Side-chain replacements in a minibinder against a DUF3006 domain-containing protein

The target was a DUF3006 domain-containing protein from Eubacteriales.

Target sequence: MYYSVDALENGTARLVDDAGGSAFVPAADLPPGAAQGDVLEQRDGVWSAAPEETKRRKARAALLLQQILERKNAPGNGGSE

Starting minibinder sequence: SLSKLPKKQRKKAIRLLRRILSLAKKGSSDKPIIDVVKEVEEQFSIIITIMILEETLRILEENQ

Here is the predicted structure of the unmutated complex.
Amino acid sequence: MYYSVDALENGTARLVDDAGGSAFVPAADLPPGAAQGDVLEQRDGVWSAAPEETKRRKARAALLLQQILERKNAPGNGGSE
Amino acid sequence: SLSKLPKKQRKKAIRLLRRILSLAKKGSSDKPIIDVVKEVEEQFSIIITIMILEETLRILEENQ
């Protein structure tokens, strides 16, 4: 299950899942170097970095931005998935 | 979806979403929109950023 790091404060991280739900996790339980914007995976109660998923999500955001710009420039170009 | 975010975070997300929509509807050049999206990426996790961009695109598609 994937979460992204939303905030790190006072030894506690707030993580957000794909439904918008929050999880609060001690920072000591996170992989080293976990920072705001990283995607993490939880498996069997263990948190690990998910660098491939982070890359995939960043590529998704870039694609969405490009689609917004295309829509601005050429309205009516949507309609398929 | 954005509706599940805490109220303060949701209010910020909606403000930025509306800014992108306004620029796109005015026929703005690409750079002002790119700059607002960079602000979104700085203020929100990638999951929330995607939610904002998906909702923006959905609204633009509805106005066709």

All structures and binding outcomes described here were predicted by computation, and none was measured.

1. The S28A/E61D/Q64S variant matched the starting design in silico, leaving the latter as the incumbent. Binder Ala28 kept the hydrogen bond to target Lys72, which came from the backbone and needed no serine hydroxyl. Binder Asp61 formed a salt bridge with target Arg71, against which Glu61 had only rested, while Ser64 lost the contact Gln64 had made with that arginine.

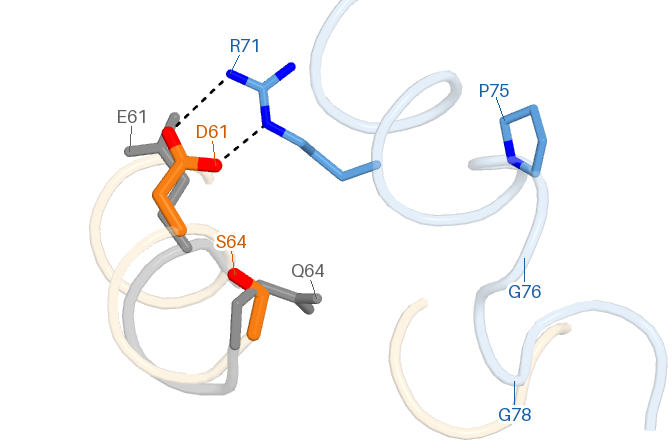
Q64S and E61D near target Arg71, Pro75 and Gly76, with old side chains in gray, new ones in orange and target residues in blue. Here and below, any dashes link polar atoms that lie close in one sampled model; the text counts only contacts that most of the models share.

2. A24S/I34V/L60F performed on a par with the incumbent and was set aside. Shortening binder Ile34 to valine loosened its contact with target Leu69, whereas the larger Phe60 reached target Lys72 as well as Arg71. Binder position 24 remained marginal. The loss and gain may have offset each other.

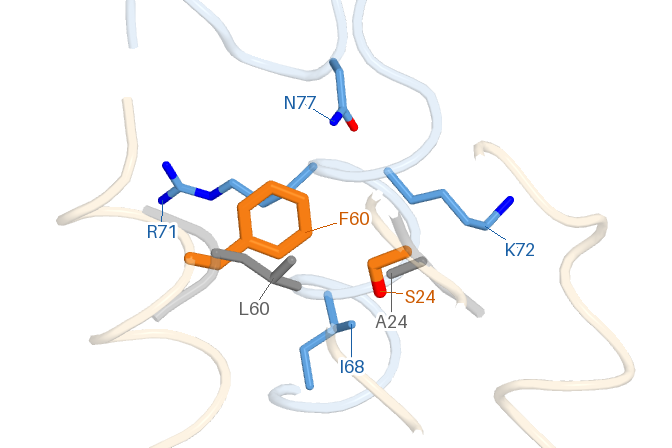
L60F and A24S beside target Ile68, Arg71 and Lys72.

3. F44H/M51R/L53I underperformed the incumbent by a wide margin in silico. Previously, binder Phe44 had hydrogen-bonded through its backbone to target Gln36, Met51 had skirted target Asp17 to Gly20, and Leu53 had lain against target Ala61, Leu64 and Ile68. The variant could not be placed reliably. A β-branched isoleucine may have fitted that nonpolar patch poorly, but no replacement was tested alone.

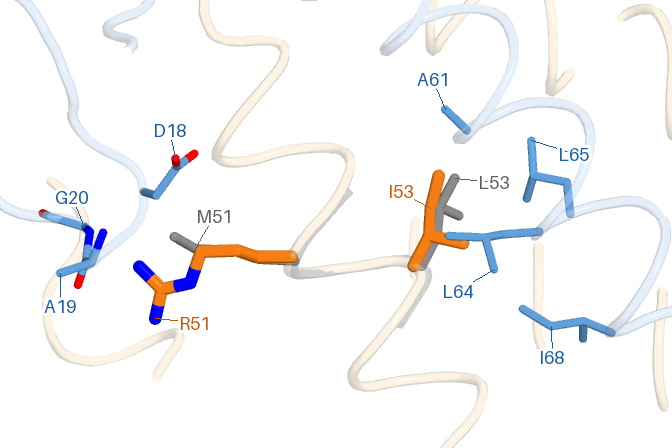
L53I and M51R with target Asp18, Ala19, Ala61, Leu64 and Ile68.

4. Q43E left predicted performance unchanged and was not kept. Either residue at binder position 43 only grazed target Gln36, so the added charge probably had little to act on.

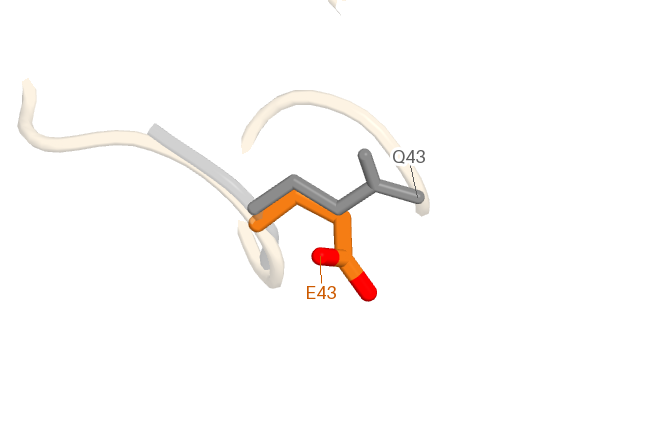
Q43E, with no target residue near enough to be drawn.

5. On its own, E61D drew level with the incumbent, which stayed in place. Binder Asp61 again formed a salt bridge with target Arg71. Binder Leu57 and Leu60 gained contacts with target Arg71 and Ile68, respectively, while binder Lys4 lost its contact with target Gly20. Ion pairs exposed to water often contribute little, which may have applied here.

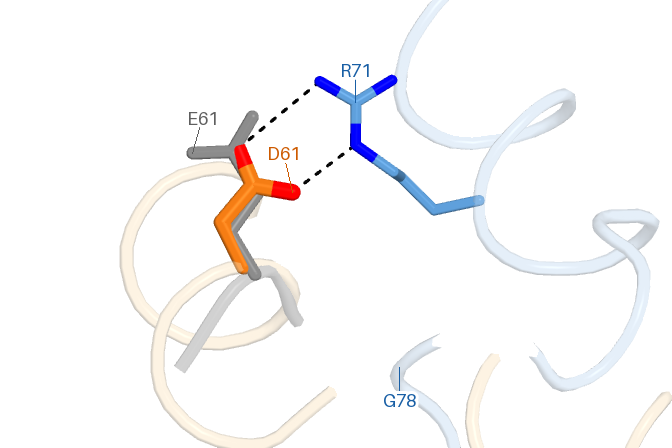
E61D next to target Arg71 and Gly78.

6. No computed advantage came from A24V/E41N/E42S, and it was dropped. The bulkier binder Val24 settled against target Lys72, and the backbone of binder Ser42 hydrogen-bonded to target Gln36, which position 41 still scarcely reached. The contact between binder Lys4 and target Gly20 disappeared.

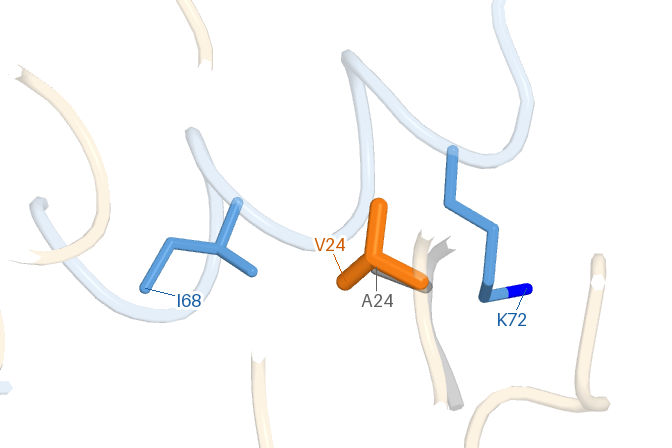
A24V facing target Ile68 and Lys72.

7. S45N neither outperformed nor underperformed the incumbent, so serine stayed. Binder Ser45 had hydrogen-bonded to target Ser4 and leaned on Asp6. Asparagine reversed those roles, apparently trading one polar interaction for another of similar worth.

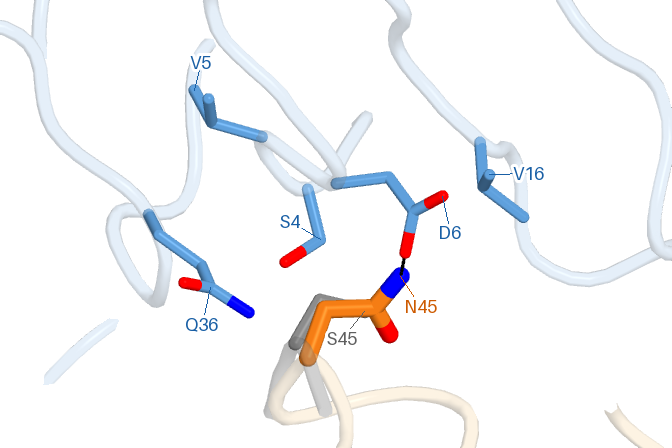
S45N among target Ser4, Asp6, Val16 and Gln36.

8. With E54Q, the design tied with the incumbent in silico and did not displace it. Binder Gln54 lost the salt bridge to target Arg60 but remained against target Leu64, suggesting that the charge was dispensable.

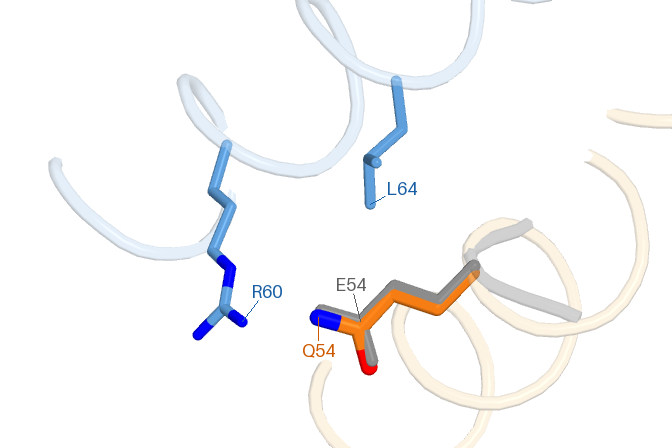
E54Q alongside target Arg60 and Leu64.

9. Q64S alone made no appreciable difference to the prediction and was not adopted. The binder's terminal residue now hydrogen-bonded to target Arg71 instead of resting against it. Chain ends are often mobile, which could have limited the value of either interaction.

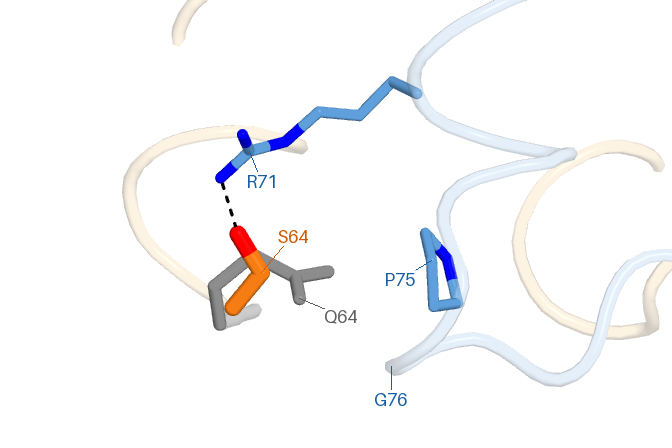
Q64S near target Arg71, Pro75 and Gly76.

10. The L23M round ended even in silico, and the incumbent stood. Leucine and methionine at binder position 23 both merely brushed target Lys72, consistent with a conservative exchange at the edge of the interface.

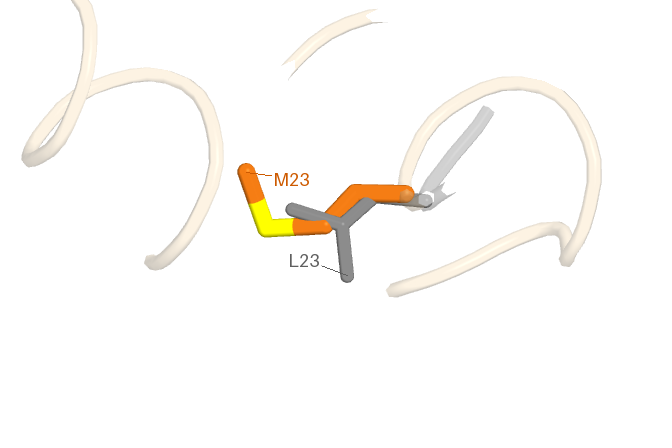
L23M, with no target residue within drawing range.

11. S45A outperformed the incumbent in silico and replaced it. Binder Ala45 gave up the serine's hydrogen bond to target Ser4, nestled against target Ser4, Asp6 and Val16, and formed a backbone hydrogen bond to Asp6. The backbone of binder Glu42 also bonded to target Gln36, although binder Lys4 lost its hold on target Gly20, as did Ile47 on target Tyr3 and Asp17. A small nonpolar side chain plausibly let this loop sit more snugly on the target's strands than serine or asparagine had.

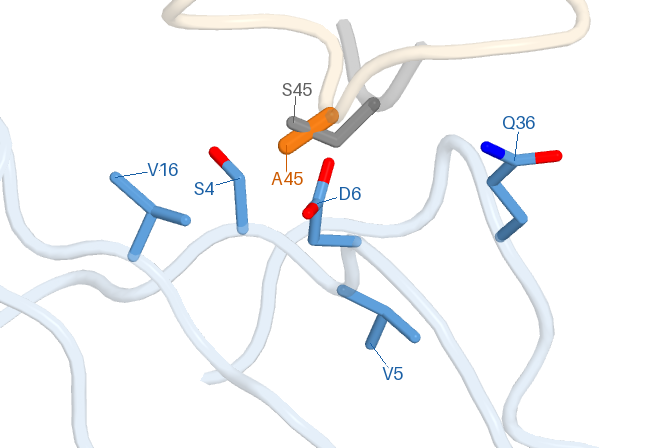
S45A among target Ser4, Asp6, Val16 and Gln36.

12. Added to the Ala45 design, K4G outperformed it in silico and was carried forward. Binder Lys4, in the N-terminal loop, had only glancing contact with target Ala19 and Gly20, and glycine was similarly peripheral to these and Gly21. The contacts did not explain the gain.

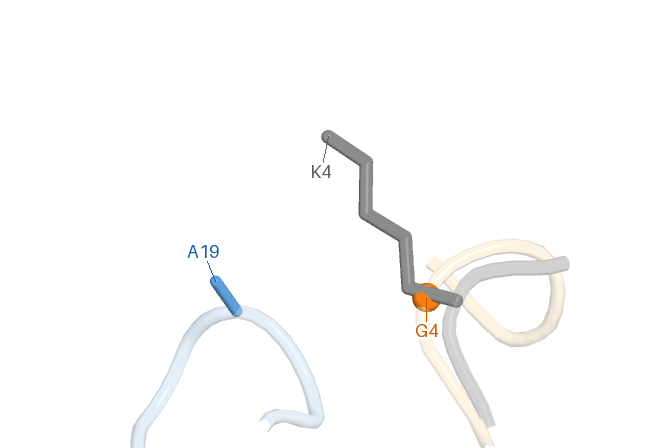
K4G beside target Ala19.

13. A45K underperformed heavily in silico and was rejected. Binder Lys45 lay against target Gln36, abandoning the alanine's contacts with target Ser4, Asp6 and Val16, including the backbone hydrogen bond. Hydrogen bonds from binder Gln9 to target Asp6, and from the binder backbone at Glu41 and Phe44 to target Gln36, also vanished. The long, charged lysine probably could not fit where alanine, serine and asparagine had, and disturbed its neighbors.

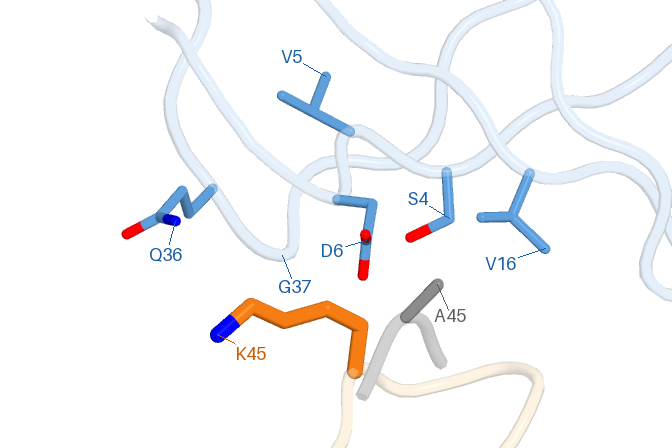
A45K with target Ser4, Asp6, Val16, Gln36 and Gly37.

14. The E42R/L53E/T56S variant fell far below the incumbent in silico and was discarded. No dependable bound arrangement emerged. In the incumbent, Leu53 had covered target Ala61, Leu64 and Ile68, Thr56 had also met Ile68, and the Glu42 backbone had bonded to target Gln36. Burying a carboxylate against that nonpolar patch would be costly, making L53E a likely contributor, though its effect was not isolated.

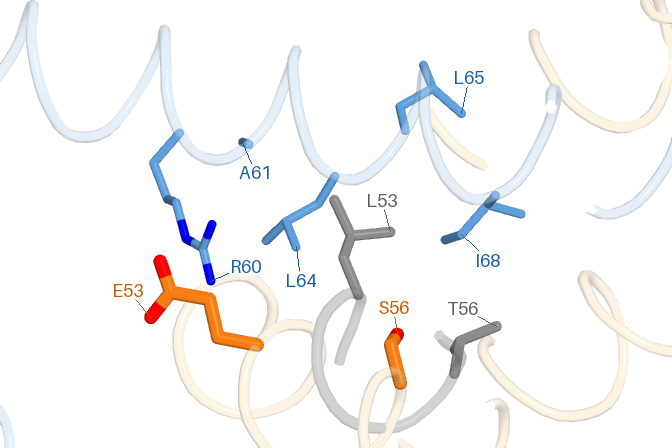
L53E and T56S, overlaid on the earlier design's pose, with target Ala61, Leu64, Leu65 and Ile68.

15. Together, K12R/I46L/I48V outperformed the incumbent in silico, and all were retained. Binder Leu46 lay against target Arg57 and Lys58 as isoleucine had, the shorter Val48 drew back from target Val16, and position 12 had no lasting target contact before or after. Binder Ile47 gained a backbone hydrogen bond to target Ser4. Reshaping its neighbors may have eased the start of this helix toward the target strand, but no single replacement could be credited.

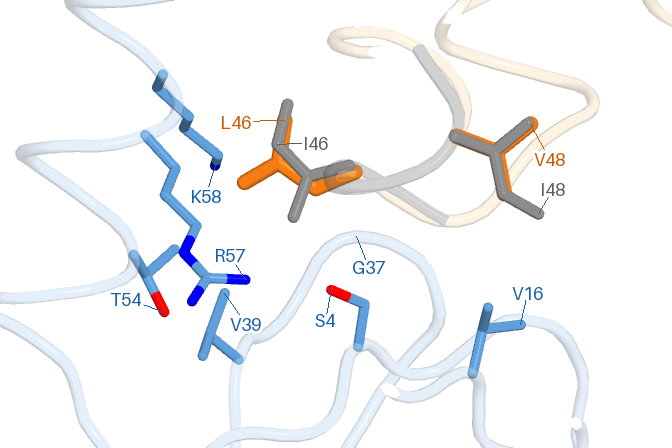
I46L and I48V amid target Ser4, Val16, Arg57 and Lys58.

16. E41M/L46N/Q64F greatly underperformed in silico, so the incumbent was kept. Binder Met41 lacked the backbone hydrogen bond to target Gln36 and only skimmed target Ala61. Binder Asn46 hydrogen-bonded to target Arg57 and the Gly37 backbone but no longer lay against Lys58, and binder Ile47 lost its backbone bond to target Ser4. Binder position 64 stayed peripheral. The new polar bonds, and added contacts from binder Ala24 and Ile34 to target Lys72 and Leu65, apparently did not compensate, although the replacements' effects could not be separated.

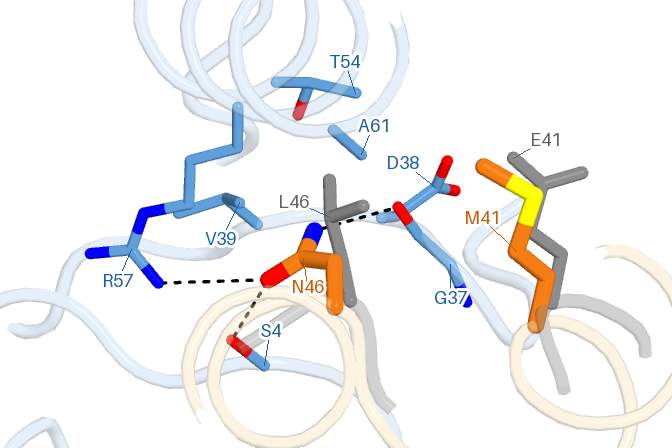
L46N and E41M with target Ser4, Gly37, Arg57 and Ala61.

The best design came from round 15, carried K4G/K12R/S45A/I46L/I48V, and far outperformed the starting design in silico, with a confidently modelled interface.

Final sequence: SLSGLPKKQRKRAIRLLRRILSLAKKGSSDKPIIDVVKEVEEQFALIVTIMILEETLRILEENQ

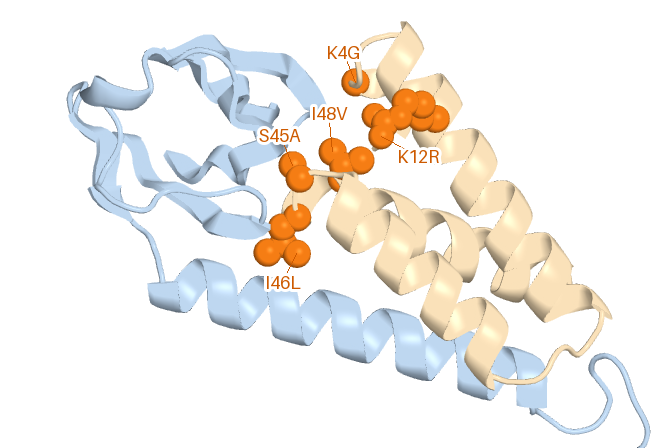
The whole final complex, with the target in pale blue, the binder in pale orange and side chains differing from the start as orange spheres.

Overall, the predictions favored a largely nonpolar binder face along the target's helix. Binder Ile33, Ile34 and Val37 covered target Leu65 and Leu69, while binder Ile50, Leu53, Thr56, Leu57 and Leu60 covered target Ala61, Leu64 and Ile68; several of these positions were never varied. Near the target's strands, the predictions favored a small alanine at binder position 45, aliphatic residues at 46 to 48, and backbone hydrogen bonds to target Ser4, Asp6 and Gln36. Glycine was preferred to lysine at binder position 4 for unclear reasons, and making or removing a salt bridge to target Arg71 or Arg60 mattered little. The clearest thing to avoid was a long, charged side chain at binder position 45. Replacing binder Leu53 or making position 46 polar also looked risky, although that evidence came only from combined replacements.